# Reading a minibinder interface, mutation by mutation

The target is a bacterial MIP18 family-like domain-containing protein.

Target sequence: MSDNTNPLPQDDPGDLEAAVIDVLRSCYDPEIPVNIYDLGLIYEVRIDAGDQAYIRMTLTSPMCPVAESLPVEIETKIRDIAGISDVTVEVVWDPPWTPEMMSEDARLELNMF

Starting binder sequence: GEISIIFFFPGGNYMTVRMREVDKDGKTVYEVLSAEFKDKNDELLARVKATATRIEDPKNPNRPIFDFEFEPLPLQ

Every structure and outcome here comes from prediction, and none was measured.

## The first strand and its neighboring loop

Step 1 changes binder Gly11 to Lys and Asp67 to Thr. The pair is predicted to be harmless but no help, so the starting design remains the template, the best design so far and the one each step mutates. Lys11 only grazes target Glu100, Met101 and Met102, much as glycine grazes the first two. Position 67 has no lasting target contact either way.

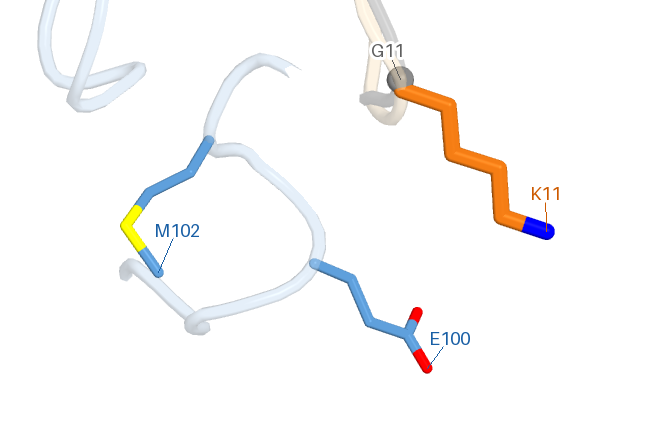
Gly11 to Lys near target Glu100 and Met102, with the old side chain gray, the new one orange and target residues blue. In every panel, a dashed line is a polar contact in that particular model; a bond that most other predictions lack is treated as absent in the text.

Step 2 tries Ile6 to Trp with Pro10 to Met, and the calculation disfavors it. Trp6 keeps the backbone hydrogen bond to target Val45 and extends its packing from target Glu17 to Val45 and Ile47. Met10 rests against target Met101, as proline does. The contacts do not explain the loss, though a bulky indole or a less rigid loop could carry a cost.

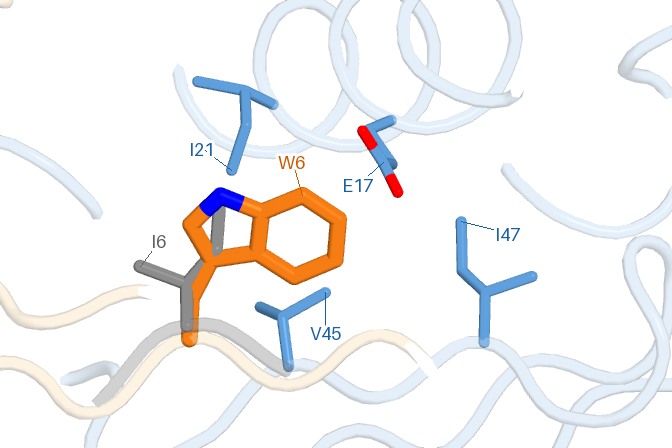
Ile6 to Trp beside target Glu17, Ile21, Val45 and Ile47.

Step 3, Phe8 to Met with Arg18 to Lys, is predicted to be harmful. Phe8 lies against target Tyr37, Ile42, Tyr43, Glu44 and Val45. Methionine keeps the backbone bond to target Tyr43 but loses Glu44 and Val45, suggesting that a flexible chain covers this largely hydrophobic patch less well than a ring. Lys18 also gives up packing on target Pro13, so either mutation may be responsible.

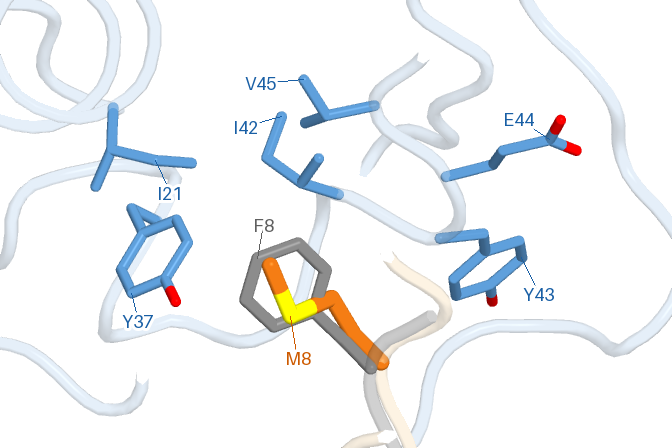
Phe8 to Met among target Ile21, Tyr37, Ile42, Tyr43, Glu44 and Val45.

Step 4 combines Ile6 to His with Asn60 to Lys, and the predicted effect is negative. His6 retains isoleucine's contacts and adds hydrogen bonds to target Glu17, while Lys60 gains a salt bridge to target Glu90. Polar groups must shed water to pair up, and these new bonds may not repay that cost.

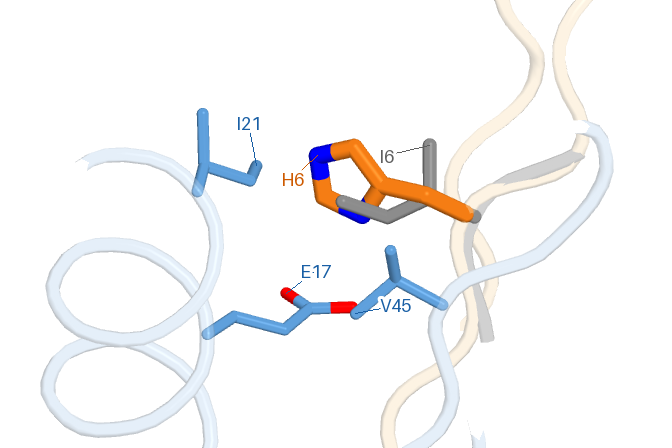
Ile6 to His beside target Glu17, Ile21 and Val45.

Step 5 makes Ile3 to Val and Phe8 to His, a pair far inferior by the score. The binder can no longer be placed reliably, so there are no new contacts to read. Valine shortens a side chain that leans on target Arg46, and histidine offers a polar ring to the patch around target Ile42. Either could unsettle the strand.

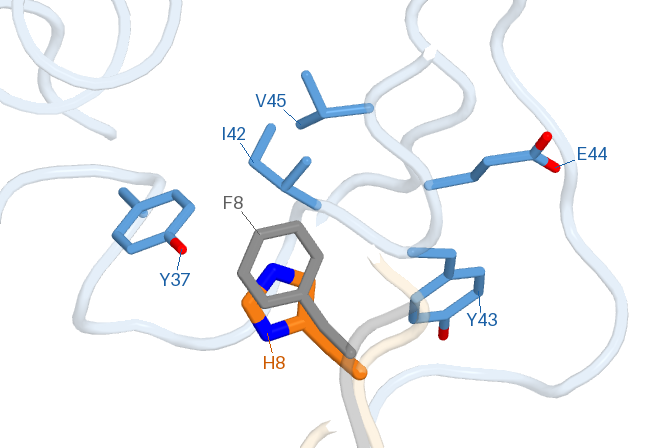
Phe8 to His with target Tyr37, Ile42, Tyr43, Glu44 and Val45.

Step 6 pairs Gly11 to Lys with Glu36 to Arg. It is favored by the calculation and becomes the template. The contacts offer no clear reason: Lys11 only brushes target Glu100 and Met102, position 36 makes no stable contact, and binder Glu2 loses its backbone bond to target Gly50. Since Lys11 brings no gain in step 1, Arg36 may matter, perhaps by making the binder's charge better suited to an acidic target.

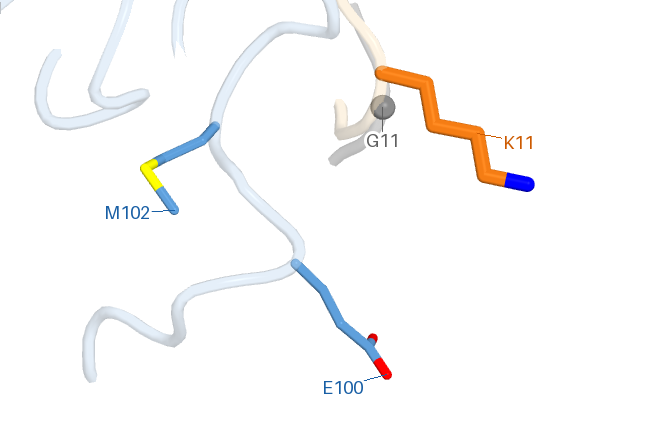
Gly11 to Lys near target Glu100 and Met102.

## Along the paired strands

Step 7 introduces Ile3 to Asn, Ser4 to Ala, Ile6 to Met and Phe8 to Asn. The predicted effect is strongly negative, with no dependable placement of the binder. In the template, binder residues 4, 6 and 8 pair backbones with target Ile47, Val45 and Tyr43. Asparagine is polar and a poor strand former, and alanine lacks the hydroxyl that bonds to target Glu17, so several causes are plausible.

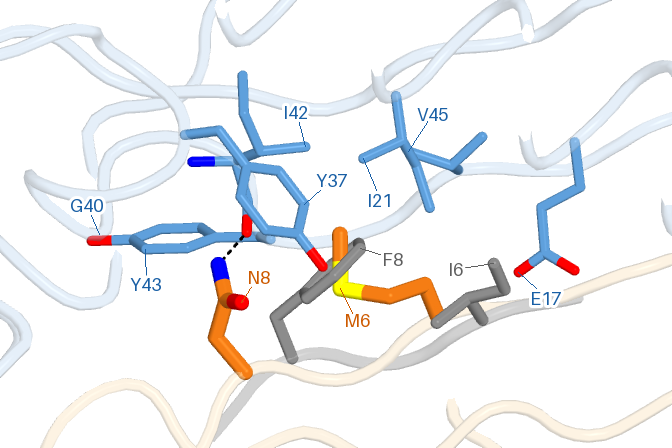
Ile6 to Met and Phe8 to Asn with target Glu17, Ile21, Tyr37, Ile42, Tyr43 and Val45.

Step 8 brings Ser4 to Tyr, Ile5 to Glu, Phe8 to Met and Lys40 to His, and is heavily disfavored by the calculation. The binding geometry is again uncertain. Glu5 would put negative charge where isoleucine touches target Glu44 and Arg46, and His40 would probably forfeit lysine's salt bridge to target Glu104. Their effects cannot be separated from those of a bulkier residue 4 or the missing ring at 8.

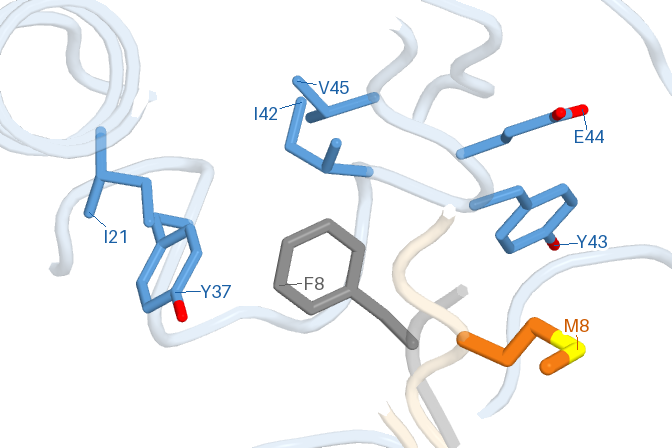
Phe8 to Met with target Ile21, Tyr37, Ile42, Tyr43, Glu44 and Val45.

Step 9 changes Ile3 to Leu and Lys11 to Gly. This is predicted to be helpful, and both enter the template. Leu3 reaches target Asp48 as well as Arg46, and Gly11 forms a backbone hydrogen bond with target Met101, perhaps aided by glycine's flexibility. Elsewhere, binder Gly12 bonds to target Tyr37, and binder Ile6 and Tyr14 settle against target Val45 and Ile21, respectively. These gains appear to outweigh the lost packing of binder Phe7 on target Glu44 and binder Arg63 on target Thr88.

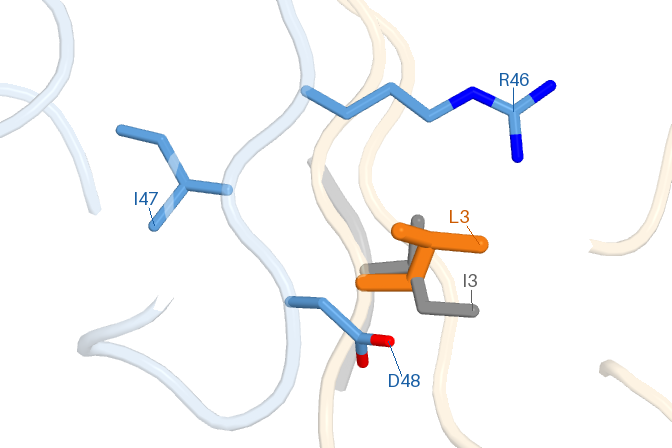
Ile3 to Leu beside target Arg46, Ile47 and Asp48.

Step 10 makes Glu2 to Lys, Phe7 to Met, Ser34 to Glu and Asn60 to His. The result is superior by the score, and all four are carried forward. Lys2 keeps the backbone bond to target Ala49, Met7 skims target Tyr43 as phenylalanine does, and positions 34 and 60 have no steady partner. Binder Leu3 even loses its packing on target Arg46, so the contacts leave the gain unexplained.

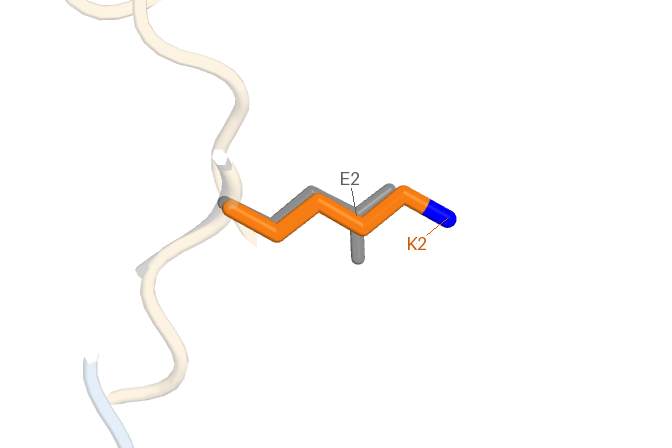
Glu2 to Lys, with no target residue near enough to draw.

## The hydrophobic patch and the second strand

Step 11, Phe8 to His with Arg18 to Lys, is predicted to be very harmful, and no trustworthy complex emerges. In the template, Phe8 covers its patch out to target Ile21, and Arg18 forms a salt bridge with target Glu17. Step 3 also carries Lys18 but falls less far, hinting that histidine suits position 8 even less than methionine, although the templates differ.

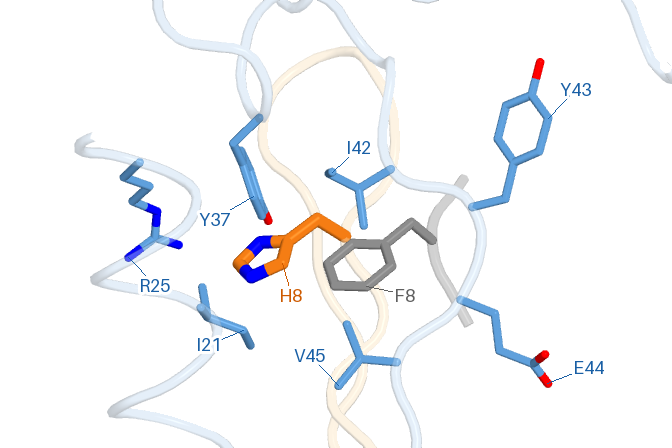
Phe8 to His laid onto the template's pose, among target Ile21, Tyr37, Ile42, Tyr43, Glu44 and Val45.

Step 12 tests Thr16 to His and Arg18 to Met, which the calculation disfavors. His16 makes firmer contact with target Glu17 than threonine does, but neutral Met18 loses the salt bridge to it. Binder Phe8 also slips from target Ile21, Glu44 and Val45, and binder Arg63 approaches the like-charged target Arg46. New backbone bonds involving target Gly50 and Tyr37 apparently do not compensate.

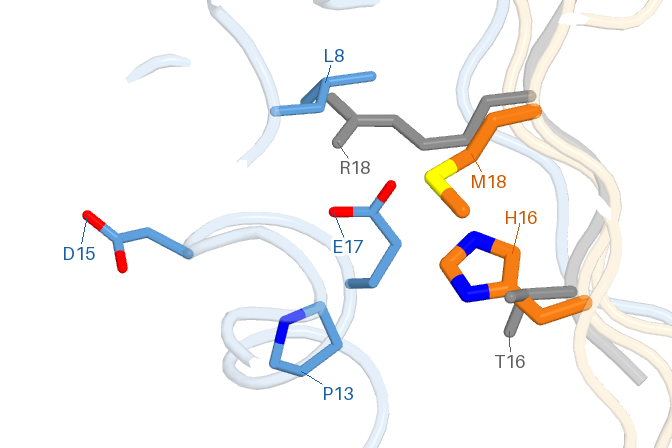
Arg18 to Met and Thr16 to His near target Leu8, Pro13, Asp15 and Glu17.

## The flanking loops

Step 13 changes Lys40 to Ala and Arg63 to Phe, with a negative predicted effect. Ala40 keeps a backbone bond to target Arg25 but loses packing on target Ser103 and the salt bridge to target Asp105. Phe63 still lies against target Arg46 and Tyr54 but cannot pair with target Glu90. The loop charges therefore seem useful, though binder Phe8 also loses touch with target Ile21.

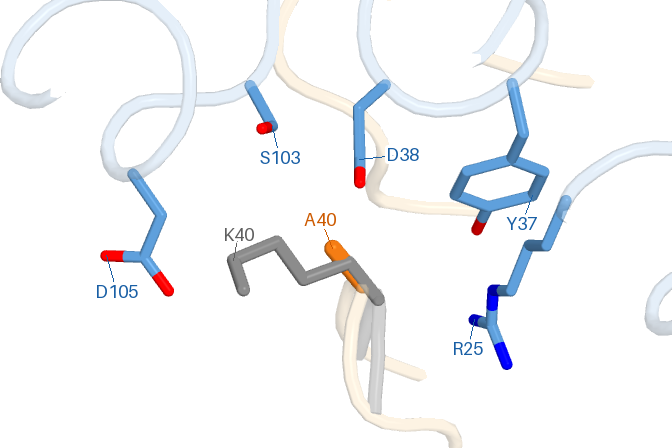
Lys40 to Ala near target Arg25, Tyr37, Asp38, Ser103 and Asp105.

Step 14, Leu3 to Ile with Asp42 to Gly, is far inferior by the score. Residue 3 trades target Asp48 for Arg46. Gly42 escapes a likely repulsion from target Asp22 but surrenders a salt bridge to target Arg25. Binder Phe8 loses target Ile21 and Glu44, and binder Gly12 loses its bond to target Tyr37. Earlier templates accommodate Ile3, which casts suspicion on Gly42 without isolating it.

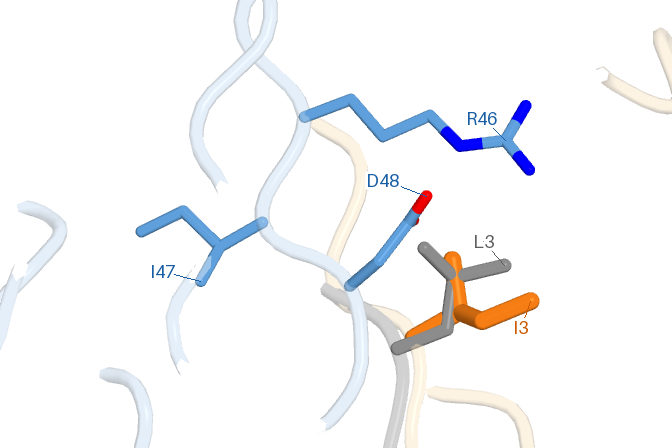
Leu3 to Ile beside target Arg46, Ile47 and Asp48.

Step 15 combines Gly11 to Lys, Leu33 to Ile, Pro64 to Tyr and Ile65 to Thr. The calculation strongly disfavors them and leaves the binder's position unresolved. In the template, the backbones of Gly11 and Pro64 bond to target Met101 and Arg46, respectively, and replacing glycine or proline may reshape those loops. Lys11 is tolerated in steps 1 and 6, so it cannot simply take the blame.

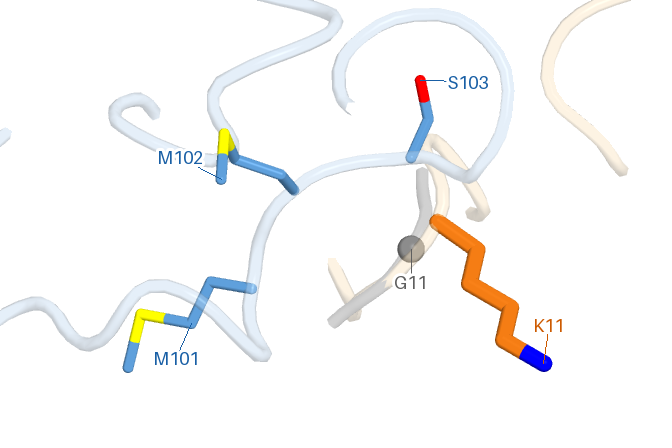
Gly11 to Lys near target Met101, Met102 and Ser103.

## Across the binder's sheet

Step 16 makes Leu3 to Ile and Phe8 to Glu, and the predicted effect is sharply negative. No reliable arrangement of the two proteins is found. Glutamate would bring a charge to the patch that phenylalanine covers, close to target Glu44. That seems the likelier problem, though leucine's contact with target Asp48 is also at stake.

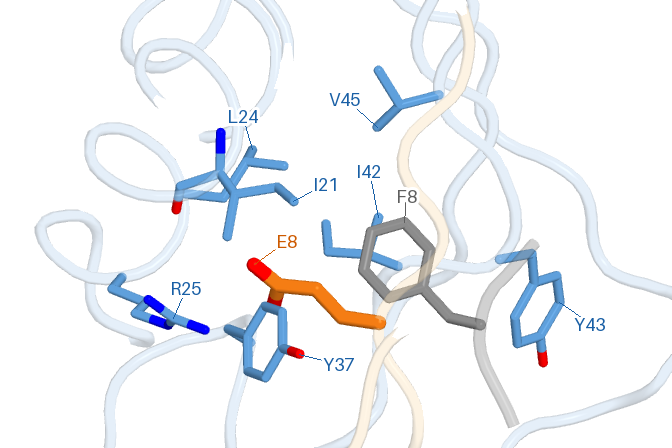
Phe8 to Glu laid onto the template's pose, among target Ile21, Leu24, Arg25, Tyr37, Ile42, Tyr43 and Val45.

Step 17 tries Ile5 to Ser and Arg18 to Val, a pair predicted to be very harmful. Ser5 still touches target Arg46 but swaps packing on target Glu44 for a hydrogen bond, while Val18 loses the salt bridge to target Glu17. The binder shifts, gaining contacts at target Pro13 and Glu44, but its Ser4, Ile6 and Phe8 stop packing against target Glu17, Val45 and Ile21, respectively. The larger side chains may help keep the strand seated.

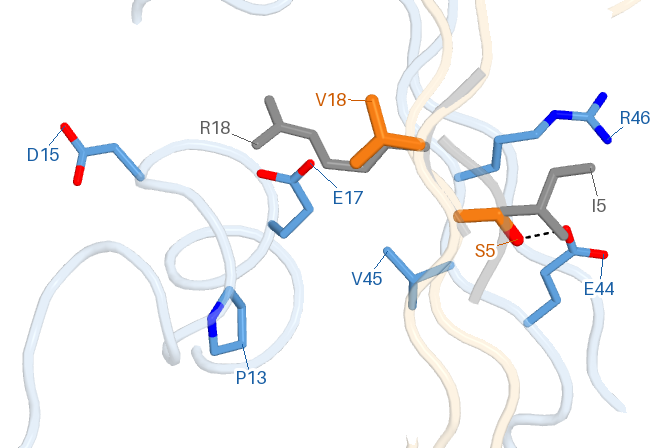
Ile5 to Ser and Arg18 to Val with target Pro13, Asp15, Glu17, Glu44, Val45 and Arg46.

Step 18 changes Arg36 to Lys and Pro72 to Leu, and is strongly disfavored by the calculation. Neither position holds a target contact before or after, yet the binder moves. Its Phe8 and Tyr14 lose target Ile21, and its Gly12 loses the bond to target Tyr37. Net charge is unchanged, so an indirect effect on the binder's shape is a reasonable guess.

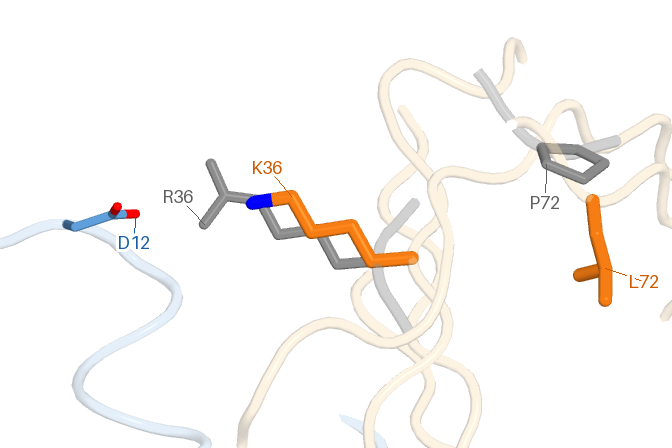
Arg36 to Lys and Pro72 to Leu, with target Asp12.

## What the target wants

The best design is the template from step 10, far superior to the start by the score and with a confidently predicted interface. It carries Glu2 to Lys, Ile3 to Leu, Phe7 to Met, Ser34 to Glu, Glu36 to Arg and Asn60 to His.

Final sequence: GKLSIIMFFPGGNYMTVRMREVDKDGKTVYEVLEARFKDKNDELLARVKATATRIEDPKHPNRPIFDFEFEPLPLQ

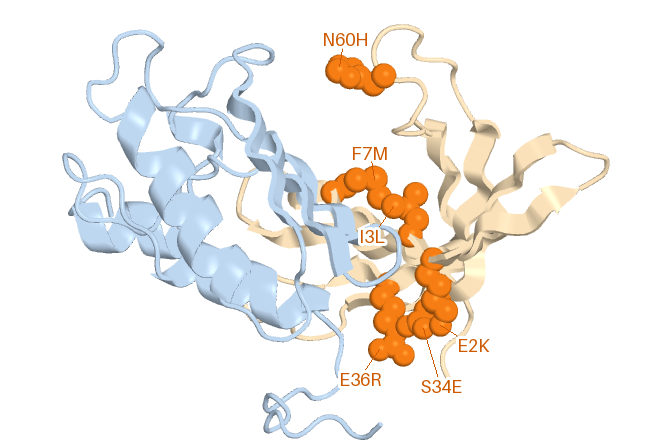
The whole final complex, with the target pale blue, the binder pale orange and side chains that differ from the start as orange spheres.

The predictions favor a binder strand whose residues 2, 4, 6 and 8 pair backbones with target Ala49, Ile47, Val45 and Tyr43. Its apparent anchor is the hydrophobic ring of Phe8, on the patch around target Ile21, Tyr37 and Ile42. Every variant replacing it fares worse, though always alongside other mutations. The favored strand also has aliphatic side chains at Leu3, Ile5 and Ile6, and a small hydroxyl-bearing Ser4. Just beyond it, binder Gly11 and Gly12 supply backbone bonds, and Tyr14 rests on target Ile21.

Around this core, the predictions favor complementary charges: binder Arg18, Lys40, Asp42 and Arg63 opposite target Glu17, Asp105, Arg25 and Glu90, respectively. They argue against removing those charges, putting polar residues at binder positions 5 or 8, or placing tryptophan or histidine at 6 for extra contacts. They also favor keeping binder Arg36 and Pro72, since residues without a target contact may still help position those that have one.